Engineer: What is the target, and what is the starting point?

Analyst: The target is the bacteriocin immunity protein from Listeria weihenstephanensis.

Target sequence: MEQGSKQLVHELYNSLEQPDMKEVKDALLKVYAKLKDEDSKDNIALIGPLVKFIYFTAFAQKLHFNEEQNKLIGKLSDIGKTAHPEGLLRPSIRPF

Starting design, an antibody heavy and light chain, each numbered sequentially: VH: EVQLVESGGGLIQPGGSLRLSCAASGLTSSDDFTSWVRQAPGKGLEWVSVIFPGGITLYADSVKGRFTISRDNSKNTLYLQMNSLRAEDTAVYYCARDENRSESWGQGTLVTVSS VL: DIQMTQSPSSLSASVGDRVTITCQASQDVGKFLNWYQQKPGKAPKLLIYDASKLDTGVPSRFSGSGSGTDFTFTISSLQPEDIATYYCQQLYPDSLTFGQGTRLEIK

Predicted structure:
Amino acid sequence: MEQGSKQLVHELYNSLEQPDMKEVKDALLKVYAKLKDEDSKDNIALIGPLVKFIYFTAFAQKLHFNEEQNKLIGKLSDIGKTAHPEGLLRPSIRPF
Amino acid sequence: EVQLVESGGGLIQPGGSLRLSCAASGLTSSDDFTSWVRQAPGKGLEWVSVIFPGGITLYADSVKGRFTISRDNSKNTLYLQMNSLRAEDTAVYYCARDENRSESWGQGTLVTVSS
Amino acid sequence: DIQMTQSPSSLSASVGDRVTITCQASQDVGKFLNWYQQKPGKAPKLLIYDASKLDTGVPSRFSGSGSGTDFTFTISSLQPEDIATYYCQQLYPDSLTFGQGTRLEIK
């Protein structure tokens, strides 16, 4: 069975060794603390906004992810897409 | 050095559709951030859409539901499908690519929406 | 959407002058702010990202500062090639809104 979102967030966090990843790591920790061991609607609803924040931060701060990190983010992205329609209005303030 | 060339602009009636292309030449990577930004004649810059690594897309409120950003990595080409065009969509459309902490822009393609 | 307001809308300055442009966000955007230069007839060029970091190859006379809602862009000693319109852009989720621009001319 594929990894759940909590394990993926854990692995992504540990893979981020660069010092310029502080805002991404902080967001991963905040979401990790809210995730349950089994993926639920509640878990999946947190992952979509998390992935969006990661990509926005990478765009804004010129962050570069390696191949392993991009694969982990991609898996999280796939999980997050199952919870929310694209384009649904979300606050522009950090959702977590 | 990456070079970007937009194409597909033209004159179209309101309600019509156009598809813009942005072809990249040179060395590119699949983890790029690519986007469309427009500028109405004599006006400022307006963000239109972005596609992130992993395929997540975002749209400005003014185009949401009418425009679709996409890319074909095998052709190094970014697309913008524009439907239900309105007069306020008249602008020069730029594509931009953020690759390896380097940002490149095309020179733009003009879209005119007029009766 | 987050609104970005630039001041002034236009200005004229002499070569060698210190030039300051400000940008105000309608909401706290942290340091998620870019500054762009657009010369007449050309595509925009990124100068500053993350509020204060110079993009590669950008001359050191350009600088940026600020966080939250109030941001400042400075040219320490204006050069003739700096004739352009300057834009701020916020990159706070889920939008990438530009300010209305500041037109800079040389006297």

Structures and binding outcomes alike are computed here; nothing has been measured.

Engineer: The first step puts tyrosine in place of heavy-chain Arg101, glycine in place of light-chain Asp94 and asparagine in place of light-chain Ser95. What do the old residues do?

Analyst: In CDR-H3, Arg101 forms a salt bridge with target Asp20 and hydrogen-bonds the backbone of target Lys62. In CDR-L3, Asp94 pairs with target Lys52, while Ser95 only grazes target Phe56. The variant ranks worse, so the starting design remains the running best. Tyr101 rests on target Lys62 and His64, and Gly94 has no charge to offer Lys52. Losing two charge pairs probably hurts, though the step cannot separate them.

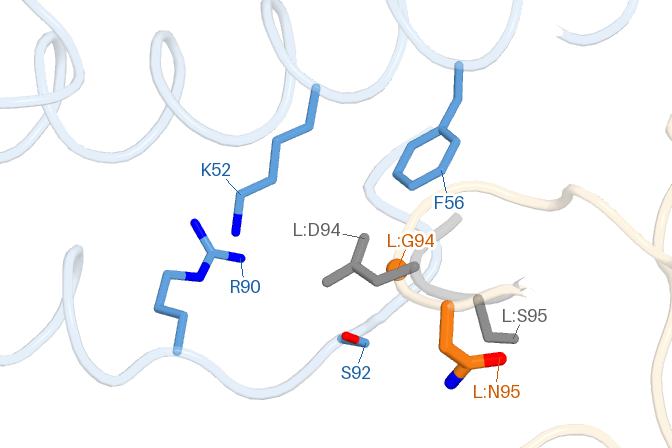
Light-chain glycine in place of Asp94 and asparagine in place of Ser95, near target Lys52, Phe56 and Ser92; old side chains are gray, new ones orange, target residues blue. These views use one predicted model apiece and draw its polar contacts as dashes; the description keeps to bonds found in a majority of the models.

Engineer: Next, methionine in place of heavy-chain Phe33 and valine in place of light-chain Leu96?

Analyst: Phe33, in CDR-H1, lies against target Tyr55, Ala58 and Phe59; Leu96, in CDR-L3, covers target Phe56 and Phe59. Computed binding goes down, and the mutations are dropped. Met33 keeps Ala58 and Phe59 but leaves Tyr55, and Val96 just brushes Phe59. The likely cause is thinner hydrophobic contact from the pair.

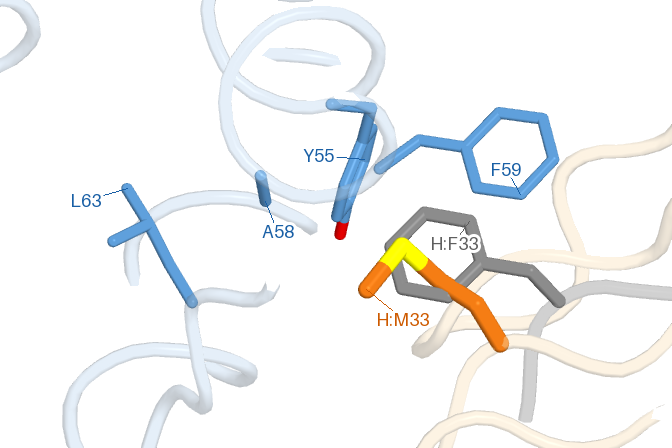
Heavy-chain methionine in place of Phe33, with target Tyr55, Ala58, Phe59 and Leu63.

Engineer: What about arginine in place of heavy-chain Leu58, glycine in place of heavy-chain Arg101 and arginine in place of light-chain Tyr92?

Analyst: Leu58, in CDR-H2, touches target Phe56. Arg101 has the Asp20 and Lys62 contacts already described, and Tyr92, in CDR-L3, leans on target Arg94. This variant scores below the running best, which stands. Arg58 ends up close to target Lys52, a like charge that may repel it. Gly101 loses the salt bridge, and Arg92 loses Arg94. The whole binder also shifts, so no single mutation can take the blame.

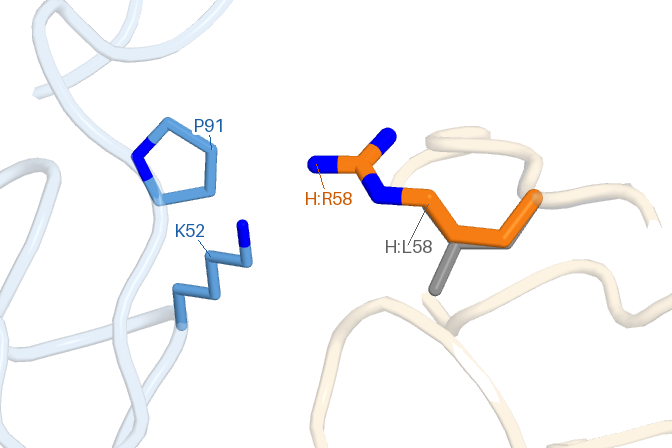
Heavy-chain arginine in place of Leu58, with the old binder laid onto the new pose, near target Lys52 and Pro91.

Engineer: The following step has three heavy-chain mutations: tryptophan in place of Phe33, asparagine in place of Ile56 and tryptophan in place of Arg101.

Analyst: Ile56, in CDR-H2, sits on target Tyr55; the other two keep their starting contacts. The predicted effect is negative, and nothing carries forward. Trp33 holds only Phe59, Asn56 finds no steady partner, and Trp101 moves to His64. A neutral ring cannot replace arginine's charge beside Asp20, which probably contributes.

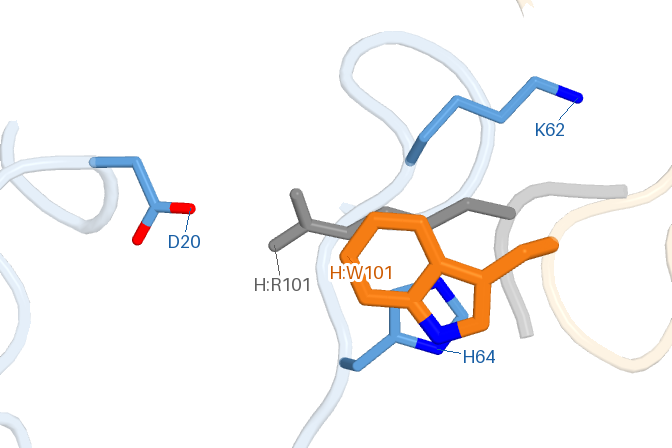
Heavy-chain tryptophan in place of Arg101, with target Asp20, Lys62 and His64.

Engineer: Now the heavy chain takes tyrosine in place of Asp31, tyrosine in place of Phe33 and phenylalanine in place of Leu58.

Analyst: Asp31, in CDR-H1, has no steady target contact; Phe33 and Leu58 are as before. Predicted affinity increases, and all three mutations join the running best. Tyr31 now rests on target Asn70, Tyr33 keeps Tyr55 and Phe59 but not Ala58, and Phe58 spans Lys52 and Phe56. Added aromatic surface is a plausible reason, shared among the three.

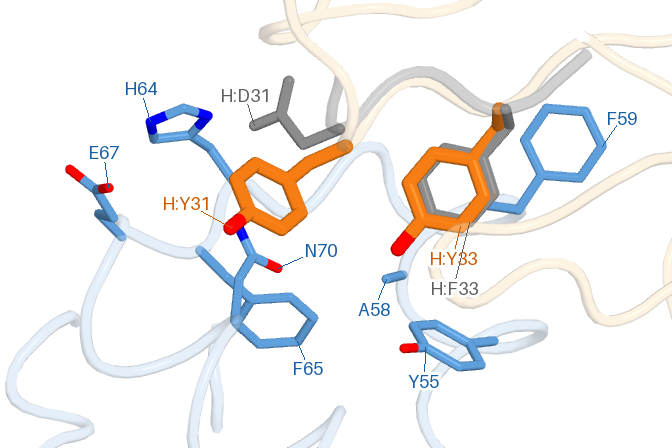
Heavy-chain tyrosines in place of Asp31 and Phe33, with target Tyr55, Phe59 and Asn70 among the residues drawn.

Engineer: From there, asparagine in place of heavy-chain Tyr33 and arginine in place of light-chain Leu91?

Analyst: Tyr33 touches target Tyr55 and Phe59, and Leu91, in CDR-L3, covers Phe59 and Ala60. The variant ranks far worse; the running best is unchanged. Asn33 retains only Phe59. Arg91 keeps both neighbors and hydrogen-bonds the Phe59 backbone, yet the heavy-chain salt bridges from Arg101 to Asp20 and Glu103 to Lys62 disappear. Polar and charged groups probably suit this greasy patch poorly.

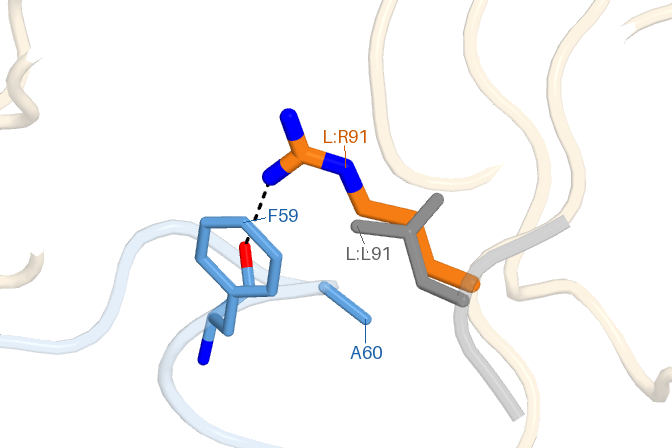
Light-chain arginine in place of Leu91, with target Phe59 and Ala60.

Engineer: Then proline in place of heavy-chain Asn100 and tyrosine in place of light-chain Phe32.

Analyst: Asn100, in CDR-H3, hydrogen-bonds target His64 and lies against it. Phe32, in CDR-L1, touches target Thr57 and Ala60. This one scores above the running best and replaces it. Pro100 still covers His64 without the hydrogen bond, while Tyr32 keeps its contacts and adds hydrogen bonds to Glu23 and Thr57. That hydroxyl likely helps, even as Arg101 loses Asp20, but the two mutations are not separated.

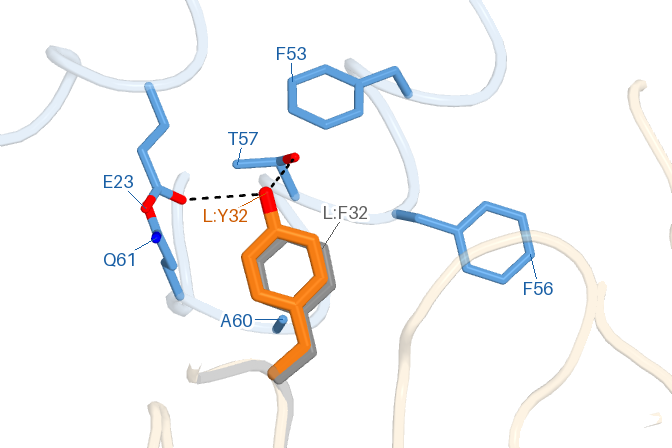
Light-chain tyrosine in place of Phe32, with target Glu23, Thr57 and Ala60 among the residues drawn.

Engineer: What follows from tryptophan in place of heavy-chain Phe52 and methionine in place of light-chain Pro93?

Analyst: Phe52, in CDR-H2, touches target Tyr55, Phe56 and Phe59; Pro93, in CDR-L3, touches Phe56. Computed binding goes down sharply, and both mutations are discarded. Trp52 gives up Phe56 and Phe59 for Ala58 and Phe65, and Met93 merely skims Pro91. The hydrogen bond from heavy-chain Gly54's backbone to target Lys81 also goes. The larger ring may simply not fit where phenylalanine did.

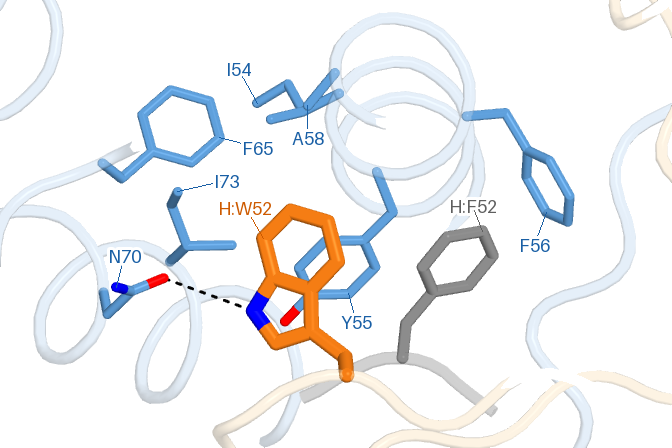
Heavy-chain tryptophan in place of Phe52, with target Tyr55, Phe56, Ala58 and Phe65 among the residues drawn.

Engineer: And leucine in place of heavy-chain Phe52, tyrosine in place of heavy-chain Phe58, and glutamate in place of light-chain Asp55?

Analyst: Phe52 has the same three aromatic neighbors, Phe58 touches target Lys52 and Phe56, and Asp55, in CDR-L2, has no steady contact. Predicted affinity decreases by a large margin, leaving the running best in place. Leu52 nevertheless keeps all three neighbors, Tyr58 loses only Lys52, and Glu55 stays idle. Light-chain Asp94 loses its salt bridge with Lys52, which may matter, but the contacts don't fully explain so large a fall.

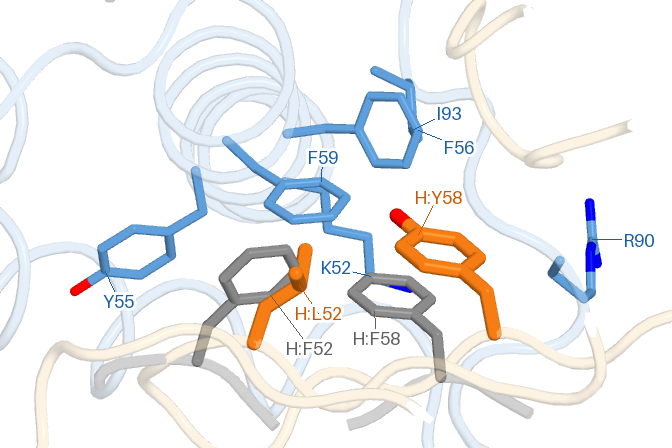
Heavy-chain leucine in place of Phe52 and tyrosine in place of Phe58, with target Lys52, Tyr55, Phe56 and Phe59 among the residues drawn.

Engineer: Tyrosine in place of heavy-chain Phe52, with proline in place of light-chain Asn34?

Analyst: Phe52 is again the residue on Tyr55, Phe56 and Phe59; Asn34, in CDR-L1, only skims target Ala60. The predicted effect is strongly negative, and neither mutation is kept. Tyr52 holds Phe56 alone, Pro34 has no steady contact, and heavy-chain Phe58 comes away from Phe56. The extra hydroxyl is probably unwelcome among greasy side chains.

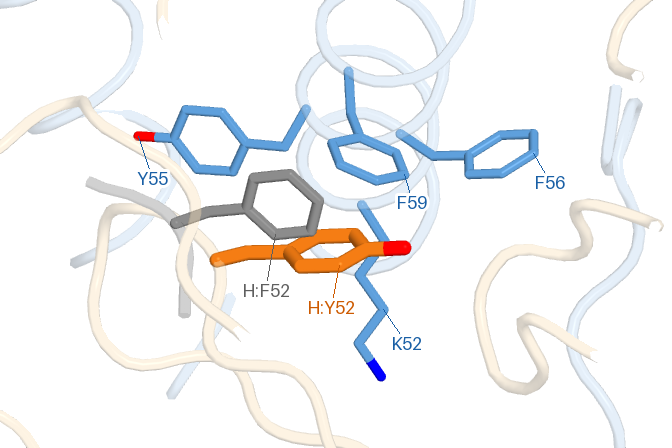
Heavy-chain tyrosine in place of Phe52, with target Lys52, Tyr55, Phe56 and Phe59.

Engineer: Next come threonine in place of heavy-chain Tyr31, alanine in place of heavy-chain Phe58 and phenylalanine in place of light-chain Leu91.

Analyst: Tyr31 rests on target Asn70, Phe58 on Lys52 and Phe56, and Leu91 on Phe59 and Ala60. The trio ranks worse than the running best, which holds. Thr31 makes only glancing contact around Asn70, and Ala58 loses Lys52, whereas Phe91 gains Phe56. Two shortened heavy-chain side chains probably cost more than the light-chain ring returns.

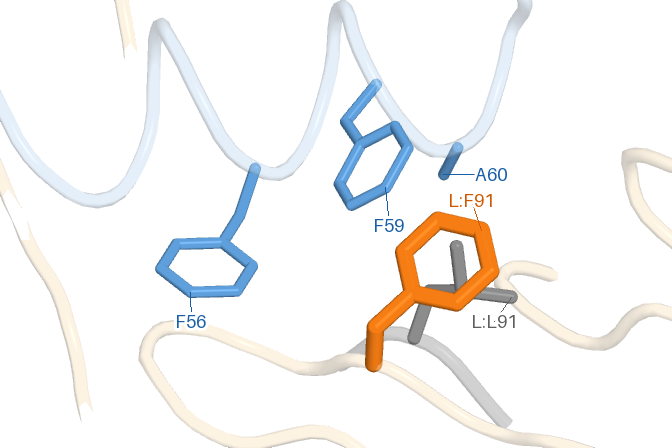
Light-chain phenylalanine in place of Leu91, with target Phe56, Phe59 and Ala60.

Engineer: On the light chain, arginine in place of Tyr32 and glycine in place of Asp50?

Analyst: Tyr32 hydrogen-bonds target Glu23 and Thr57; Asp50, in CDR-L2, touches Gln61 and shares a backbone hydrogen bond with Ala60. The score is about level, so the running best stays as it is. Arg32 forms a salt bridge with Glu23 and keeps Thr57 and Ala60, while Gly50 loses both of Asp50's contacts. The new charge pair may offset that loss.

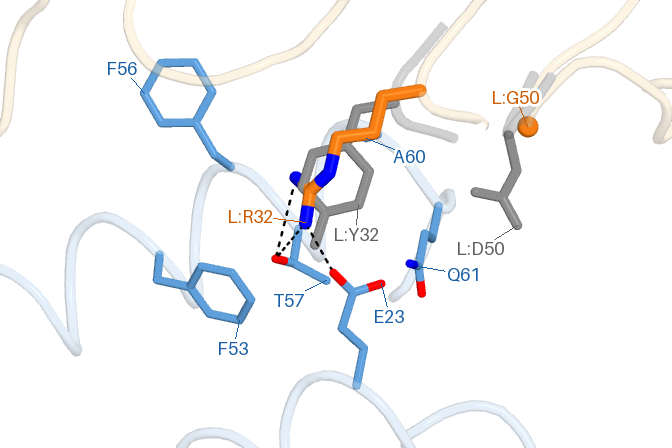
Light-chain arginine in place of Tyr32 and glycine in place of Asp50, with target Glu23, Thr57, Ala60 and Gln61 among the residues drawn.

Engineer: Tryptophan in place of heavy-chain Gly54 and aspartate in place of light-chain Tyr49?

Analyst: Gly54, in CDR-H2, uses its backbone to hydrogen-bond target Lys81. Tyr49, a framework residue, lies against Gln61 and Lys62. The variant scores far below the running best and is set aside. Its predicted placement is too uncertain to read contacts from. Bulk at a glycine may be a problem, but nothing here confirms it or isolates either mutation.

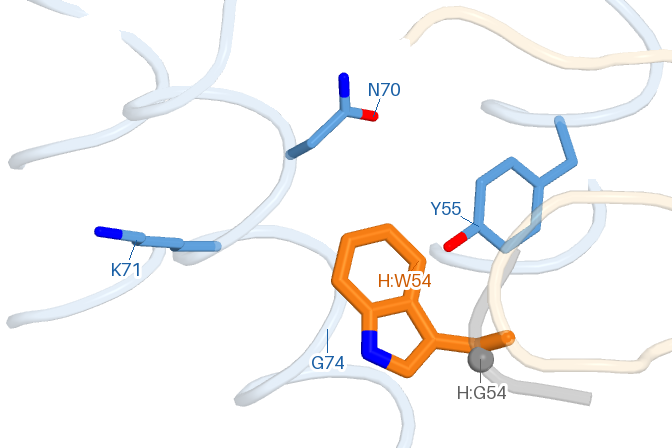
Heavy-chain tryptophan in place of Gly54, with target Tyr55, Asn70, Lys71 and Gly74.

Engineer: Then tryptophan in place of heavy-chain Phe58, phenylalanine in place of heavy-chain Asp98 and tryptophan in place of light-chain Leu96.

Analyst: Phe58 touches Lys52 and Phe56; Asp98, in CDR-H3, touches Phe59 and forms a salt bridge with target Lys62; Leu96 covers Phe56 and Phe59. Computed binding drops heavily, and the running best survives. Trp58 keeps only Phe56, while Phe98 and Trp96 keep only Phe59. Removing the acid beside Lys62 is a likely part of the cost.

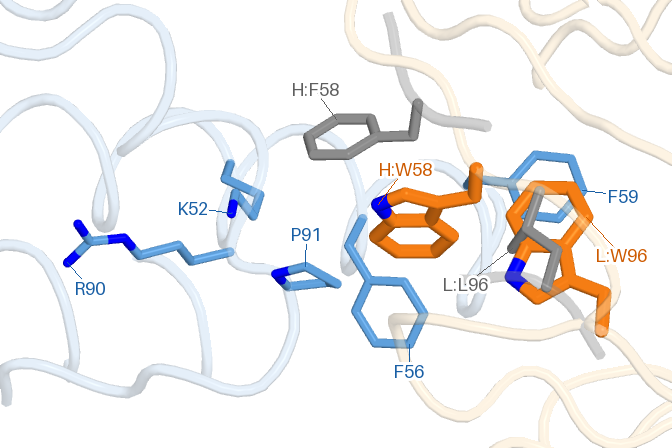
Heavy-chain tryptophan in place of Phe58 and light-chain tryptophan in place of Leu96, with target Lys52, Phe56 and Phe59 among the residues drawn.

Engineer: And tyrosine in place of light-chain Ser95 with valine in place of light-chain Leu96?

Analyst: Ser95 grazes Phe56, and Leu96 covers Phe56 and Phe59. The pair ranks better and becomes the running best. Oddly, Tyr95 and Val96 themselves make only slight contact. The gains lie elsewhere: heavy-chain Val50 reaches Phe59 and heavy-chain Ile56 reaches Val51, though light-chain Tyr32 loses Thr57. The contacts at the mutated positions don't explain the improvement.

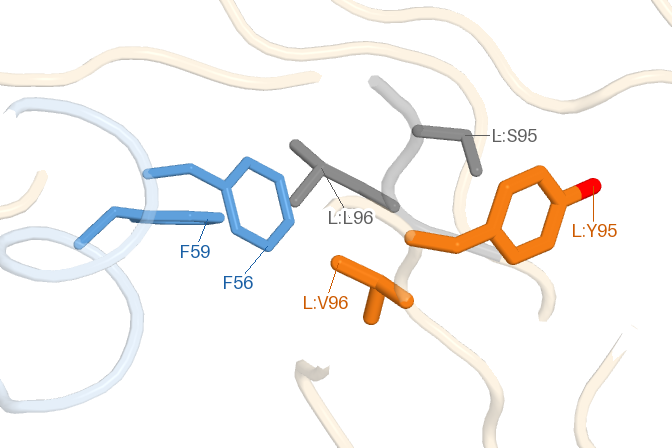
Light-chain tyrosine in place of Ser95 and valine in place of Leu96, with target Phe56 and Phe59.

Engineer: Which design finishes on top?

Analyst: That last one, predicted to bind far better than the starting design. It carries heavy-chain Tyr31, Tyr33, Phe58 and Pro100, and light-chain Tyr32, Tyr95 and Val96.

Final design: VH: EVQLVESGGGLIQPGGSLRLSCAASGLTSSYDYTSWVRQAPGKGLEWVSVIFPGGITFYADSVKGRFTISRDNSKNTLYLQMNSLRAEDTAVYYCARDEPRSESWGQGTLVTVSS VL: DIQMTQSPSSLSASVGDRVTITCQASQDVGKYLNWYQQKPGKAPKLLIYDASKLDTGVPSRFSGSGSGTDFTFTISSLQPEDIATYYCQQLYPDYVTFGQGTRLEIK

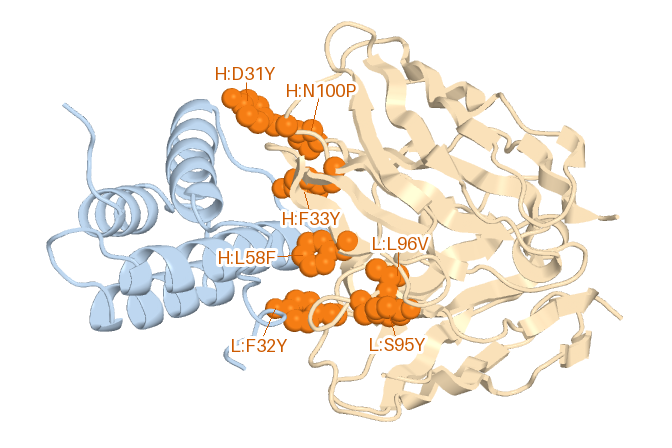
The whole final complex, target pale blue and binder pale orange, with side chains that differ from the start as orange spheres.

Engineer: So what does this target want from a binder?

Analyst: The predictions favor a greasy, aromatic heavy-chain surface over target Tyr55, Phe56, Ala58 and Phe59. Phe52 looks best left alone: tryptophan, leucine and tyrosine all fall far, though always with other mutations. Position 33 favors tyrosine over methionine, tryptophan or asparagine, and position 58 favors phenylalanine over arginine, alanine, tyrosine or tryptophan, with the same caveat. On the light chain, Leu91 does better than arginine or phenylalanine in the combinations tried.

Around that core, charge should match. Heavy-chain Asp98 and Glu103 suit target Lys62, and light-chain position 32 accepts tyrosine or perhaps arginine near Glu23. Positive charge near Lys52 is best avoided, as is bulk at heavy-chain Gly54, though neither is proven alone. Arg101 is less settled: its replacements all score lower early on, yet its salt bridge is absent from the final design, where light-chain Lys53 pairs with Asp20 instead. Light-chain position 96 also depends on its company, since valine appears in both a losing and a winning step.